The target is a peptidase A2 domain-containing protein.

Target sequence: MGFAYVRVTVHGRRGSREFRMLADTGSTYTVLSPESISELGLMETPYSVELTLADKRRIRAALFLAEVEVAGRRGPVLVVQVDTPTPLLGVYALETLGFKVNPKTGELEEISPEGGYLLNV

Starting binder sequence: DEEERIVKELNRQISIFRKLLGGYELTKDLSEEYPEAVDLSEEFVKKIRRLENKVASIIYRYDNPEIQRLGFKLLIYMDEILIPYIFKLNQ

Folding the sequences together gives this model.
């Protein structure tokens, strides 16, 4: 499976930051470090999920809410807090924003022009 | 009041999505509101995306712990219902 780095802007309550995330169809959730989550002030949910890491350890990770923007598409993304050096853009985020990963090249492709529109308040 | 109406609507949607996740046969209410769910159509996915955006907006707009708790739960359910669609697209 090919992997591509993608420029992703994450918007939190304390500010916004652009990351180089690995677009990873093997990851259900988008992953950010505790430090990044705290810096951005992502809204903590009362929920957590069990993850199986690449080394087969199982952990329970808290879920946070962010607004994520990729290539002009923006939408709400649930983010898991995991202390990892590489932030990951997960399959839920890709679906919310209307992208898929090309399985041969690892690059993002649009699957819906309407996906990821900014929500009007 | 408006926040009480929002709580009722979030609970109603949670009930609908919980039934969808359970794989139960669509009831009349489900088929009237989410007819596209039967085959996980692109129309269903678009409707879910719009609902996700609306729910997130509500969570941020109302500084209300019950609304936030229900909104987060609904976002989780909506992500989970889309897993089969995501796998179909990646084939």
């Amino acid at each position: 499976m090919g992997f591509a780095y993608v420029r992703v802007t994450v918007h939190g309550r304390r500010g916004s930051r652009e990351f180089r995330m690995l677009a990873d169809t093997g990851s259900t959730y988008t992953v950010l470090s505790p430090e990044s989550i705290s810096e951005l002030g992502l809204m903590e949910t009362p929920y957590s999920v069990e993850l199986t890491l690449a080394d087969k350890r199982r952990i329970r990770a808290a879920l946070f809410l962010a607004e994520v923007e990729v290539a002009g598409r923006r939408g709400p993304v649930l983010v898991v807090q995991v202390d990892t050096p590489t932030p990951l853009l997960g399959v839920y985020a890709l679906e919310t924003l209307g992208f898929k990963v090309n399985p041969k090249t690892g690059e993002l492709e649009e699957i819906s022009p309407e996906g990821g529109y900014l929500l009007n308040v | 009041d408006e926040e009480e109406r929002i709580v009722k609507e979030l609970n109603r949607q949670i009930s609908i999505f919980r039934k969808l996740l359970g794989g139960y046969e669509l009831t009349k209410d489900l088929s009237e509101e989410y007819p596209e769910a039967v085959d996980l159509s692109e129309e269903f996915v678009k409707k879910i995306r719009r609902l996700e955006n609306k729910v997130a907006s509500i969570i941020y707009r109302y500084d209300n712990p019950e609304i936030q708790r229900l909104g987060f739960k609904l976002l989780i359910y909506m992500d989970e219902i889309l897993i089969p669609y995501i796998f179909k697209l990646n084939q």

All structures and effects on binding described here come from computation, not experiment.

What is the expected outcome of the binder substitutions Y60H, L75E and D79E, relative to the parent sequence (the best design so far)?

Result: Binding is likely much impaired, so the parent stays. In the parent, Tyr60 on helix 2 and Leu75 on helix 3 both rest against target Leu65, while Asp79 touches target Tyr92. The variant cannot be placed reliably on the target. Putting a charge against Leu65 is plausibly costly, but the three effects cannot be separated.

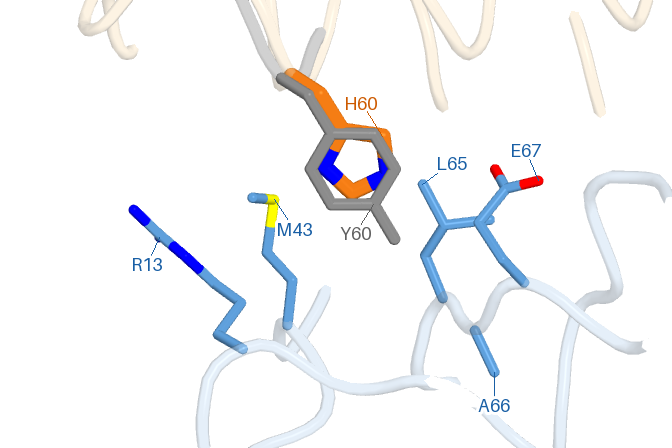
Y60H overlaid on the parent's pose, with the old side chain gray, the new one orange, and target residues including Met43, Leu65 and Glu67 blue. Only one of the repeated predictions is pictured each time, with dashes for its possible hydrogen bonds; a bond that most other predictions lack is treated as absent in the text.

Suppose someone swaps in R49D and F72W. Would that be a predicted upgrade?

Result: No, a large downgrade, with no dependable binding pose. Binder Arg49 on helix 2 forms a salt bridge with target Glu95, which aspartate could repel. Phe72 on helix 3 nestles among target Met43, Thr45, Pro46, Tyr47 and Leu65, where tryptophan may be too bulky.

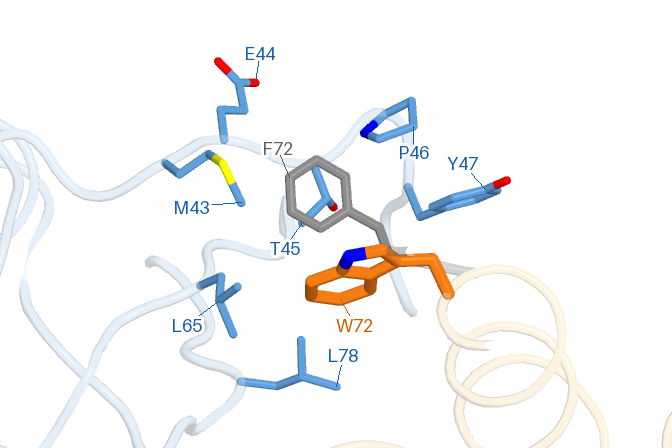
F72W near target Met43, Pro46, Tyr47 and Leu65.

Can the E52Q, N53Q variant out-bind the parent in the model?

Result: Yes, it can, and it becomes the parent. On helix 2, Gln52 keeps the glutamate's hydrogen bond to target Thr96. Asn53 only grazes the target, whereas the longer Gln53 hydrogen-bonds to the backbone of target Arg74 and leans on Pro76. Extra reach may explain the gain, though removing a charge at 52 could also contribute.

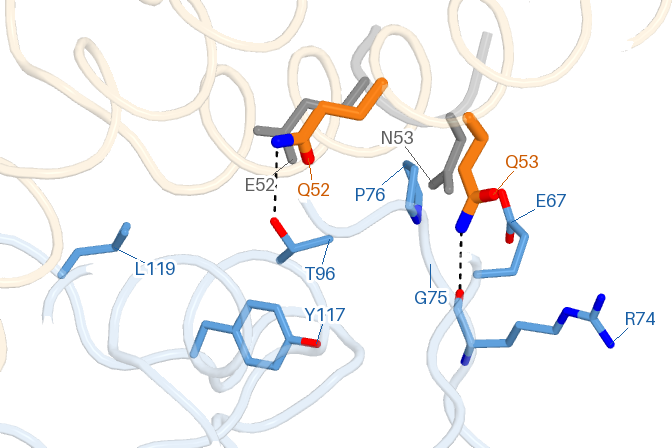
N53Q and E52Q near target Arg74, Pro76 and Thr96.

Do E42R and L89K leave the target bound more firmly in the prediction?

Result: No, about as firmly, and neither is kept. Lys89 on helix 3 adds a salt bridge to target Glu95 and lies against Ile111, which the leucine only brushes. Arg42 loses the glutamate's faint contact with target Ser112 and Pro113. An added salt bridge does not guarantee a net gain.

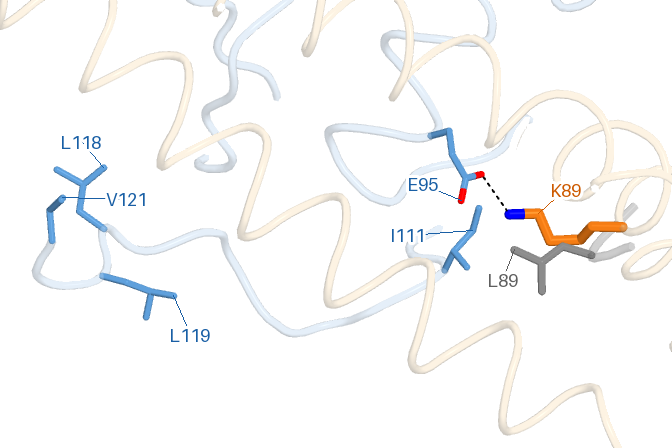
L89K near target Glu95 and Ile111.

How are E32D and K46A expected to affect binding?

Result: It is likely improved, and both are carried forward. Asp32, in a binder loop, forms a salt bridge with target Arg58, where the glutamate has no lasting contact. Ala46 on helix 2 gives up the lysine's contact with target Tyr117.

The binder also shifts. Its Lys28 forms a backbone hydrogen bond with target Ser48, and its Asp29 meets target Ser48 and Arg60, while helix 3 loses some contact with target Tyr47 and Leu63. A better grip by the loop on this target strand may explain the gain.

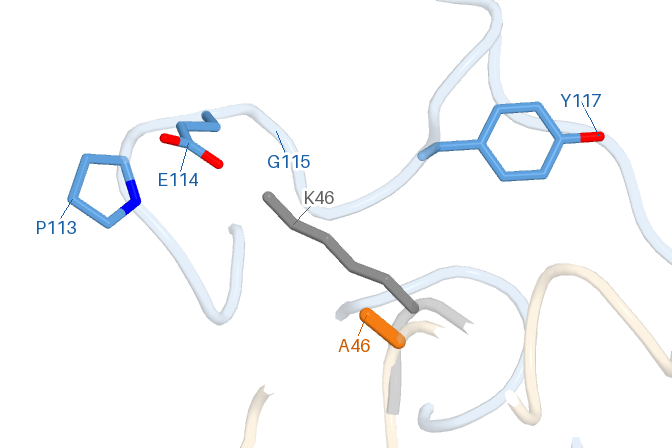
K46A near target Pro113 and Tyr117.

Would swapping in D29P, L30V and L75Y be a modelled upgrade?

Result: No, a large downgrade. In the loop, Pro29 lacks the aspartate's hydrogen bond to target Ser48 and salt bridge to Arg60. Val30 retains a backbone bond to Ser48 but loses the one to Glu50, and binder Lys28 loses its backbone bond too. Tyr75 reaches beyond target Leu65 to Pro76 and Leu78, but these additions apparently cannot offset the loosened loop.

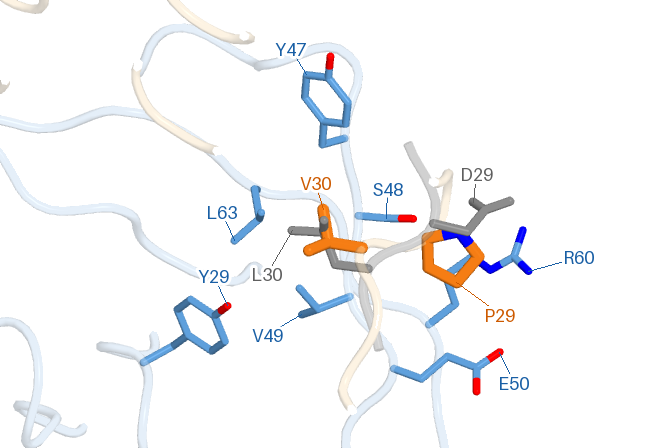
L30V and D29P near target Tyr47, Ser48, Glu50 and Arg60.

Can the A56I, I76S variant beat the parent's predicted binding?

Result: No, it falls far short, and its position on the target is uncertain. Binder Ala56 on helix 2 sits against target Pro76, and Ile76 on helix 3 against target Tyr47. Isoleucine may crowd the first site, while serine would remove nonpolar cover from the second.

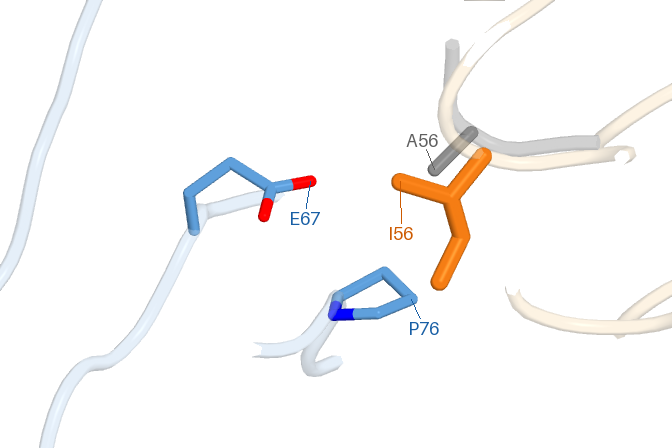
A56I overlaid on the parent's pose, near target Glu67 and Pro76.

With R50Y and Q68F, is the target predicted to be held more firmly?

Result: No, far less firmly, and no reliable pose emerges. Binder Arg50 has no persistent target contact, and Gln68 touches target Met43. Phenylalanine might seem a natural partner for methionine, and the parent's contacts do not explain the loss.

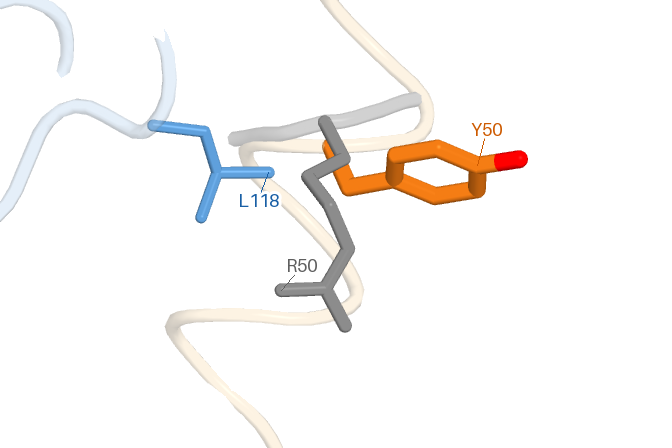
R50Y overlaid on the parent's pose, near target Leu118.

What is the expected outcome of R49V, E80N and L89K?

Result: Binding is likely improved, and all three enter the parent sequence. Val49 surrenders the arginine's bonds to target Glu95 and just grazes Thr96, while Lys89 takes over the salt bridge. Asn80 loses the glutamate's slight contact with target Tyr92. Binder Leu30 and Tyr34 gain hydrogen bonds to target Arg60 and Tyr29, respectively, although Asp29 and Gln53 each lose a polar contact and Asp32 nears the like-charged target Glu50.

Lys89 may be more useful once Arg49 no longer shares Glu95, but no variant isolates that effect.

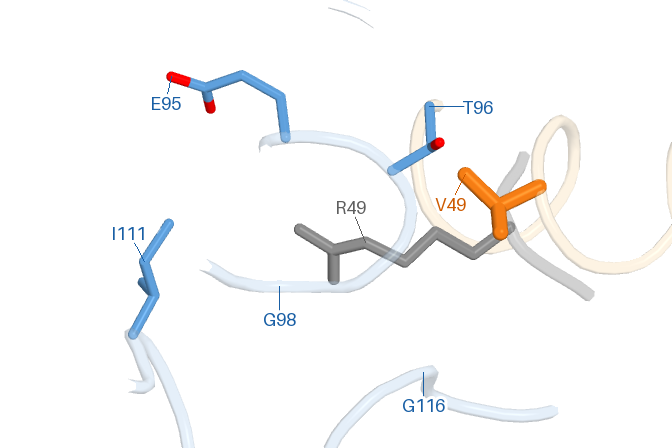
R49V near target Glu95 and Thr96.

Suppose Y34T, A56K and Y60L are swapped in. Is that a computed upgrade?

Result: No, a large downgrade. Thr34 loses the hydrogen bond to target Tyr29. Leu60 still touches target Leu65, but lacks the tyrosine's bond to its backbone and the contact with Met43. Lys56 touches more of the target than alanine does, yet brings a charge among its nonpolar Leu65, Pro76 and Leu78. The loop also rearranges, leaving target Tyr47. Any of these could contribute.

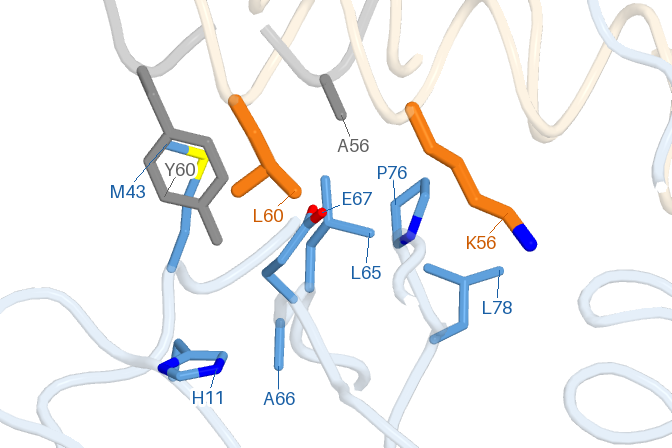
Y60L and A56K near target Met43, Leu65, Pro76 and Leu78.

Can the I59M, Y60M, F72N variant out-bind the parent in the model?

Result: No, it falls far short and has no trustworthy pose. All three original side chains cover target Met43 and Leu65. Exchanging two rings and a branched side chain for flexible methionines and a small polar asparagine probably dismantles this hydrophobic cluster.

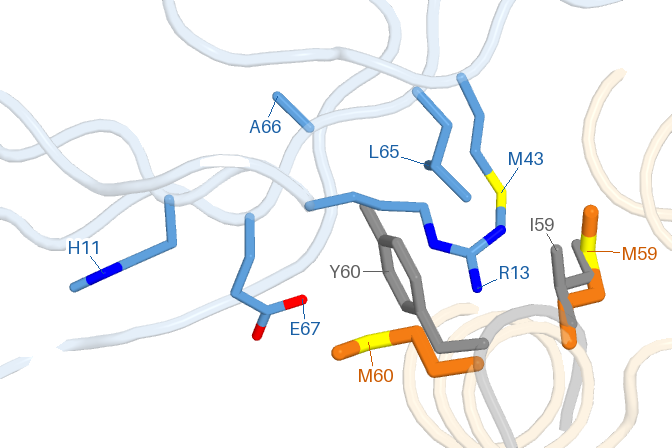
Y60M and I59M overlaid on the parent's pose, near target Met43 and Leu65.

Do S31A and F87L give a firmer predicted hold on the target?

Result: No, a much weaker one. Ala31 loses the serine's light touch on target Val49. On helix 3, Phe87 rests on target Thr28, which the smaller leucine scarcely reaches. Binder Leu26 and Lys28 also lose contacts with target residues 46 to 48, so the cost may extend beyond the substituted sites.

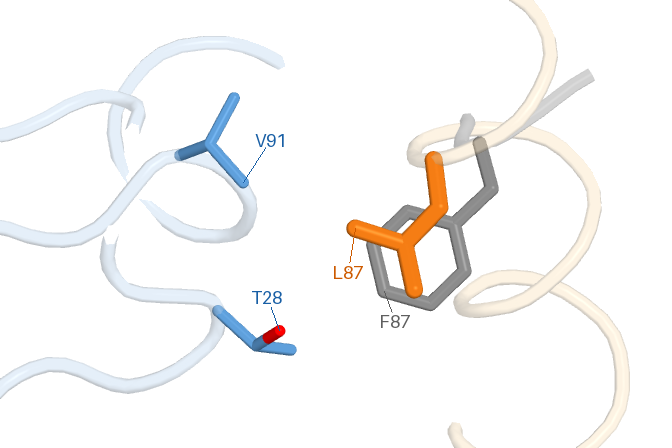
F87L near target Thr28 and Val91.

What is the expected effect of E43K and I76H on binding?

Result: It is likely much impaired. Binder position 43 makes no sustained target contact with either side chain. His76 still meets target Tyr47, but is more polar and differently shaped than isoleucine, and Leu26 and Lys28 again lose their hold. Together with the I76S variant, this suggests a preference for a nonpolar side chain here.

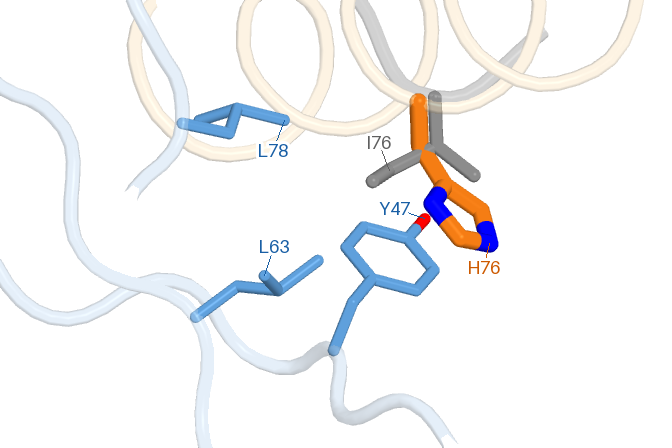
I76H near target Tyr47, Leu63 and Leu78.

Would swapping in D32R and F72E be a predicted upgrade?

Result: No, a large downgrade, with no credible placement on the target. Arginine at 32 might suit target Glu50, but would replace the salt bridge to target Arg58 with repulsion. Glutamate at 72 would bring a charge to the Met43 and Leu65 patch that phenylalanine covers.

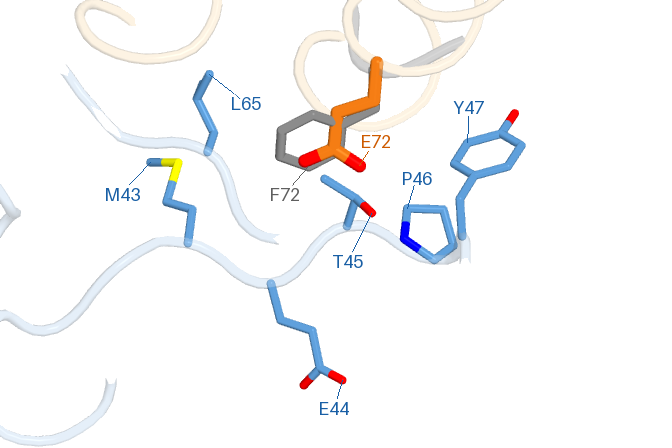
F72E overlaid on the parent's pose, near target Met43, Pro46 and Leu65.

Can the T27W, A46D variant surpass the parent's modelled binding?

Result: No, it falls far short. Thr27 in the loop hardly touches target Tyr47, whereas tryptophan reaches target Tyr29, Val49 and Leu63. Asp46 loses a contact that Ala46 has in this parent with target Tyr117. The binder shifts, and its Lys28 loses the backbone bond to target Ser48. The large ring may win its contacts by displacing the loop.

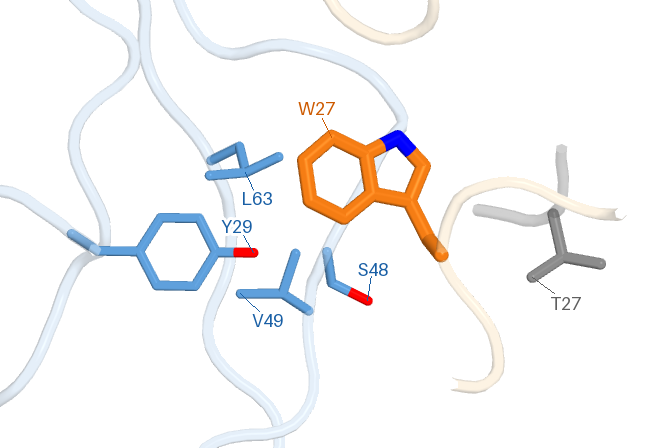
T27W near target Tyr29, Val49 and Leu63, with the parent binder overlaid on the variant's pose.

Does D79A leave the target bound more firmly in the prediction?

Result: Yes, more firmly, and this lone substitution is carried forward. Ala79 on helix 3 gives up the aspartate's hydrogen bond to target Tyr92 but stays against that residue. Binder Val49 now settles on target Thr96, and Ile86 on target Val91. Burying a carboxylate probably costs more in lost hydration than its hydrogen bond repays.

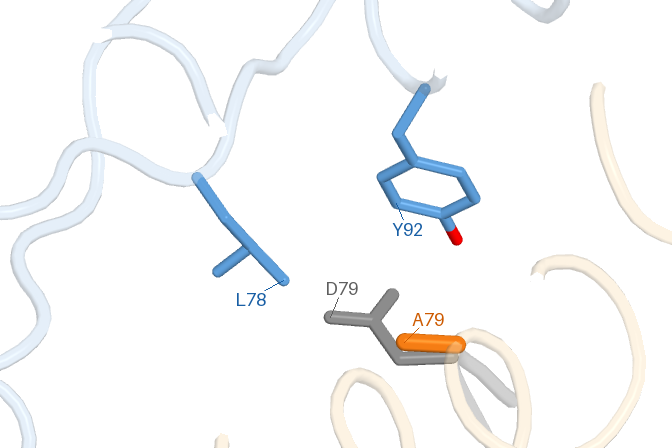
D79A near target Leu78 and Tyr92.

What is the expected binding outcome of Q52L?

Result: Binding is likely comparable, so glutamine stays. In this parent, Gln52 hydrogen-bonds to target Tyr92. Leucine instead rests on target Pro76, while binder Ile76 loses contact with target Leu78. The polar and nonpolar arrangements seem roughly equivalent.

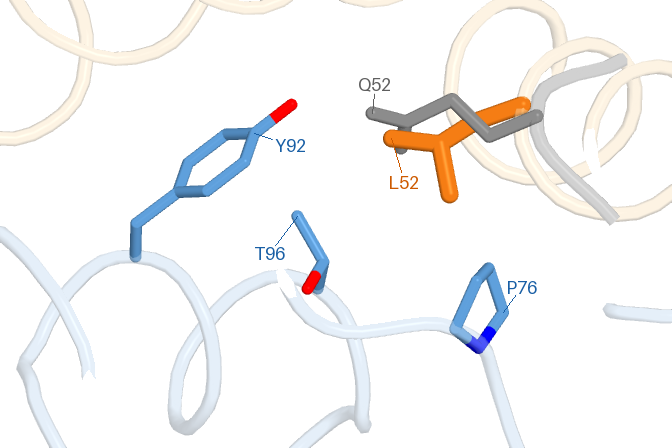
Q52L near target Pro76, Tyr92 and Thr96.

Suppose someone swaps in A79N and I86T. Would that be a computed upgrade?

Result: No, a large downgrade. Asn79 adds a hydrogen bond to target Tyr29 and a contact with Leu78. Thr86 adds a hydrogen bond to target Glu95 but loses the isoleucine's contact with Tyr92, as does binder Leu82. The new bonds apparently do not compensate for making this face of helix 3 more polar.

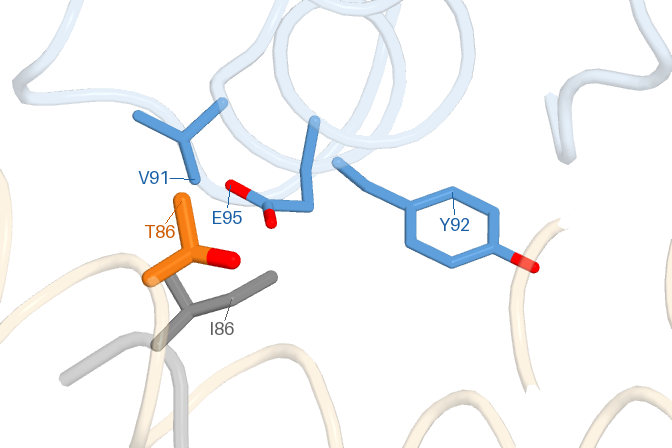
I86T near target Val91, Tyr92 and Glu95.

The best design overall carries E32D, K46A, R49V, E52Q, N53Q, D79A, E80N and L89K. Its modelled interface is confident, and it is predicted to bind far better than the starting sequence.

Final binder sequence: DEEERIVKELNRQISIFRKLLGGYELTKDLSDEYPEAVDLSEEFVAKIVRLQQKVASIIYRYDNPEIQRLGFKLLIYMANILIPYIFKKNQ

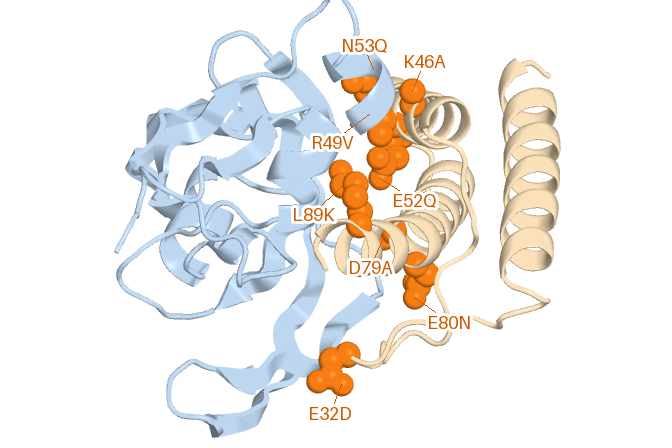
The final complex, with the target pale blue, the binder pale orange, and side chains that differ from the start as orange spheres.

The predictions favor a binder that covers the target's Met43, Tyr47, Leu65 and Pro76 with well-fitted hydrophobic side chains: aromatic Tyr60 and Phe72, aliphatic Ile59, Leu75 and Ile76, and small Ala56. Around target Thr28, Val91 and Tyr92, they favor a nonpolar helix face of Ala79, Leu82, Ile83, Ile86 and Phe87. Only the preference for alanine over aspartate at 79 is isolated, so the others are inferences from contacts and combined substitutions.

They also favor a loop whose Lys28 and Leu30 pair by their backbones with the target strand at Ser48 and Glu50, supported by Asp29 and by Tyr34 against target Tyr29. Charges appear best placed at the margins, with Asp32 facing target Arg58 and Lys89 facing target Glu95. Position 52 accepts glutamine or leucine, and glutamine at 53 reaches target Pro76.

On these predictions, avoid charged or polar groups in the hydrophobic patches, extra bulk at 56 or 72, and changes that pull the loop from the target strand, even when they add contacts elsewhere.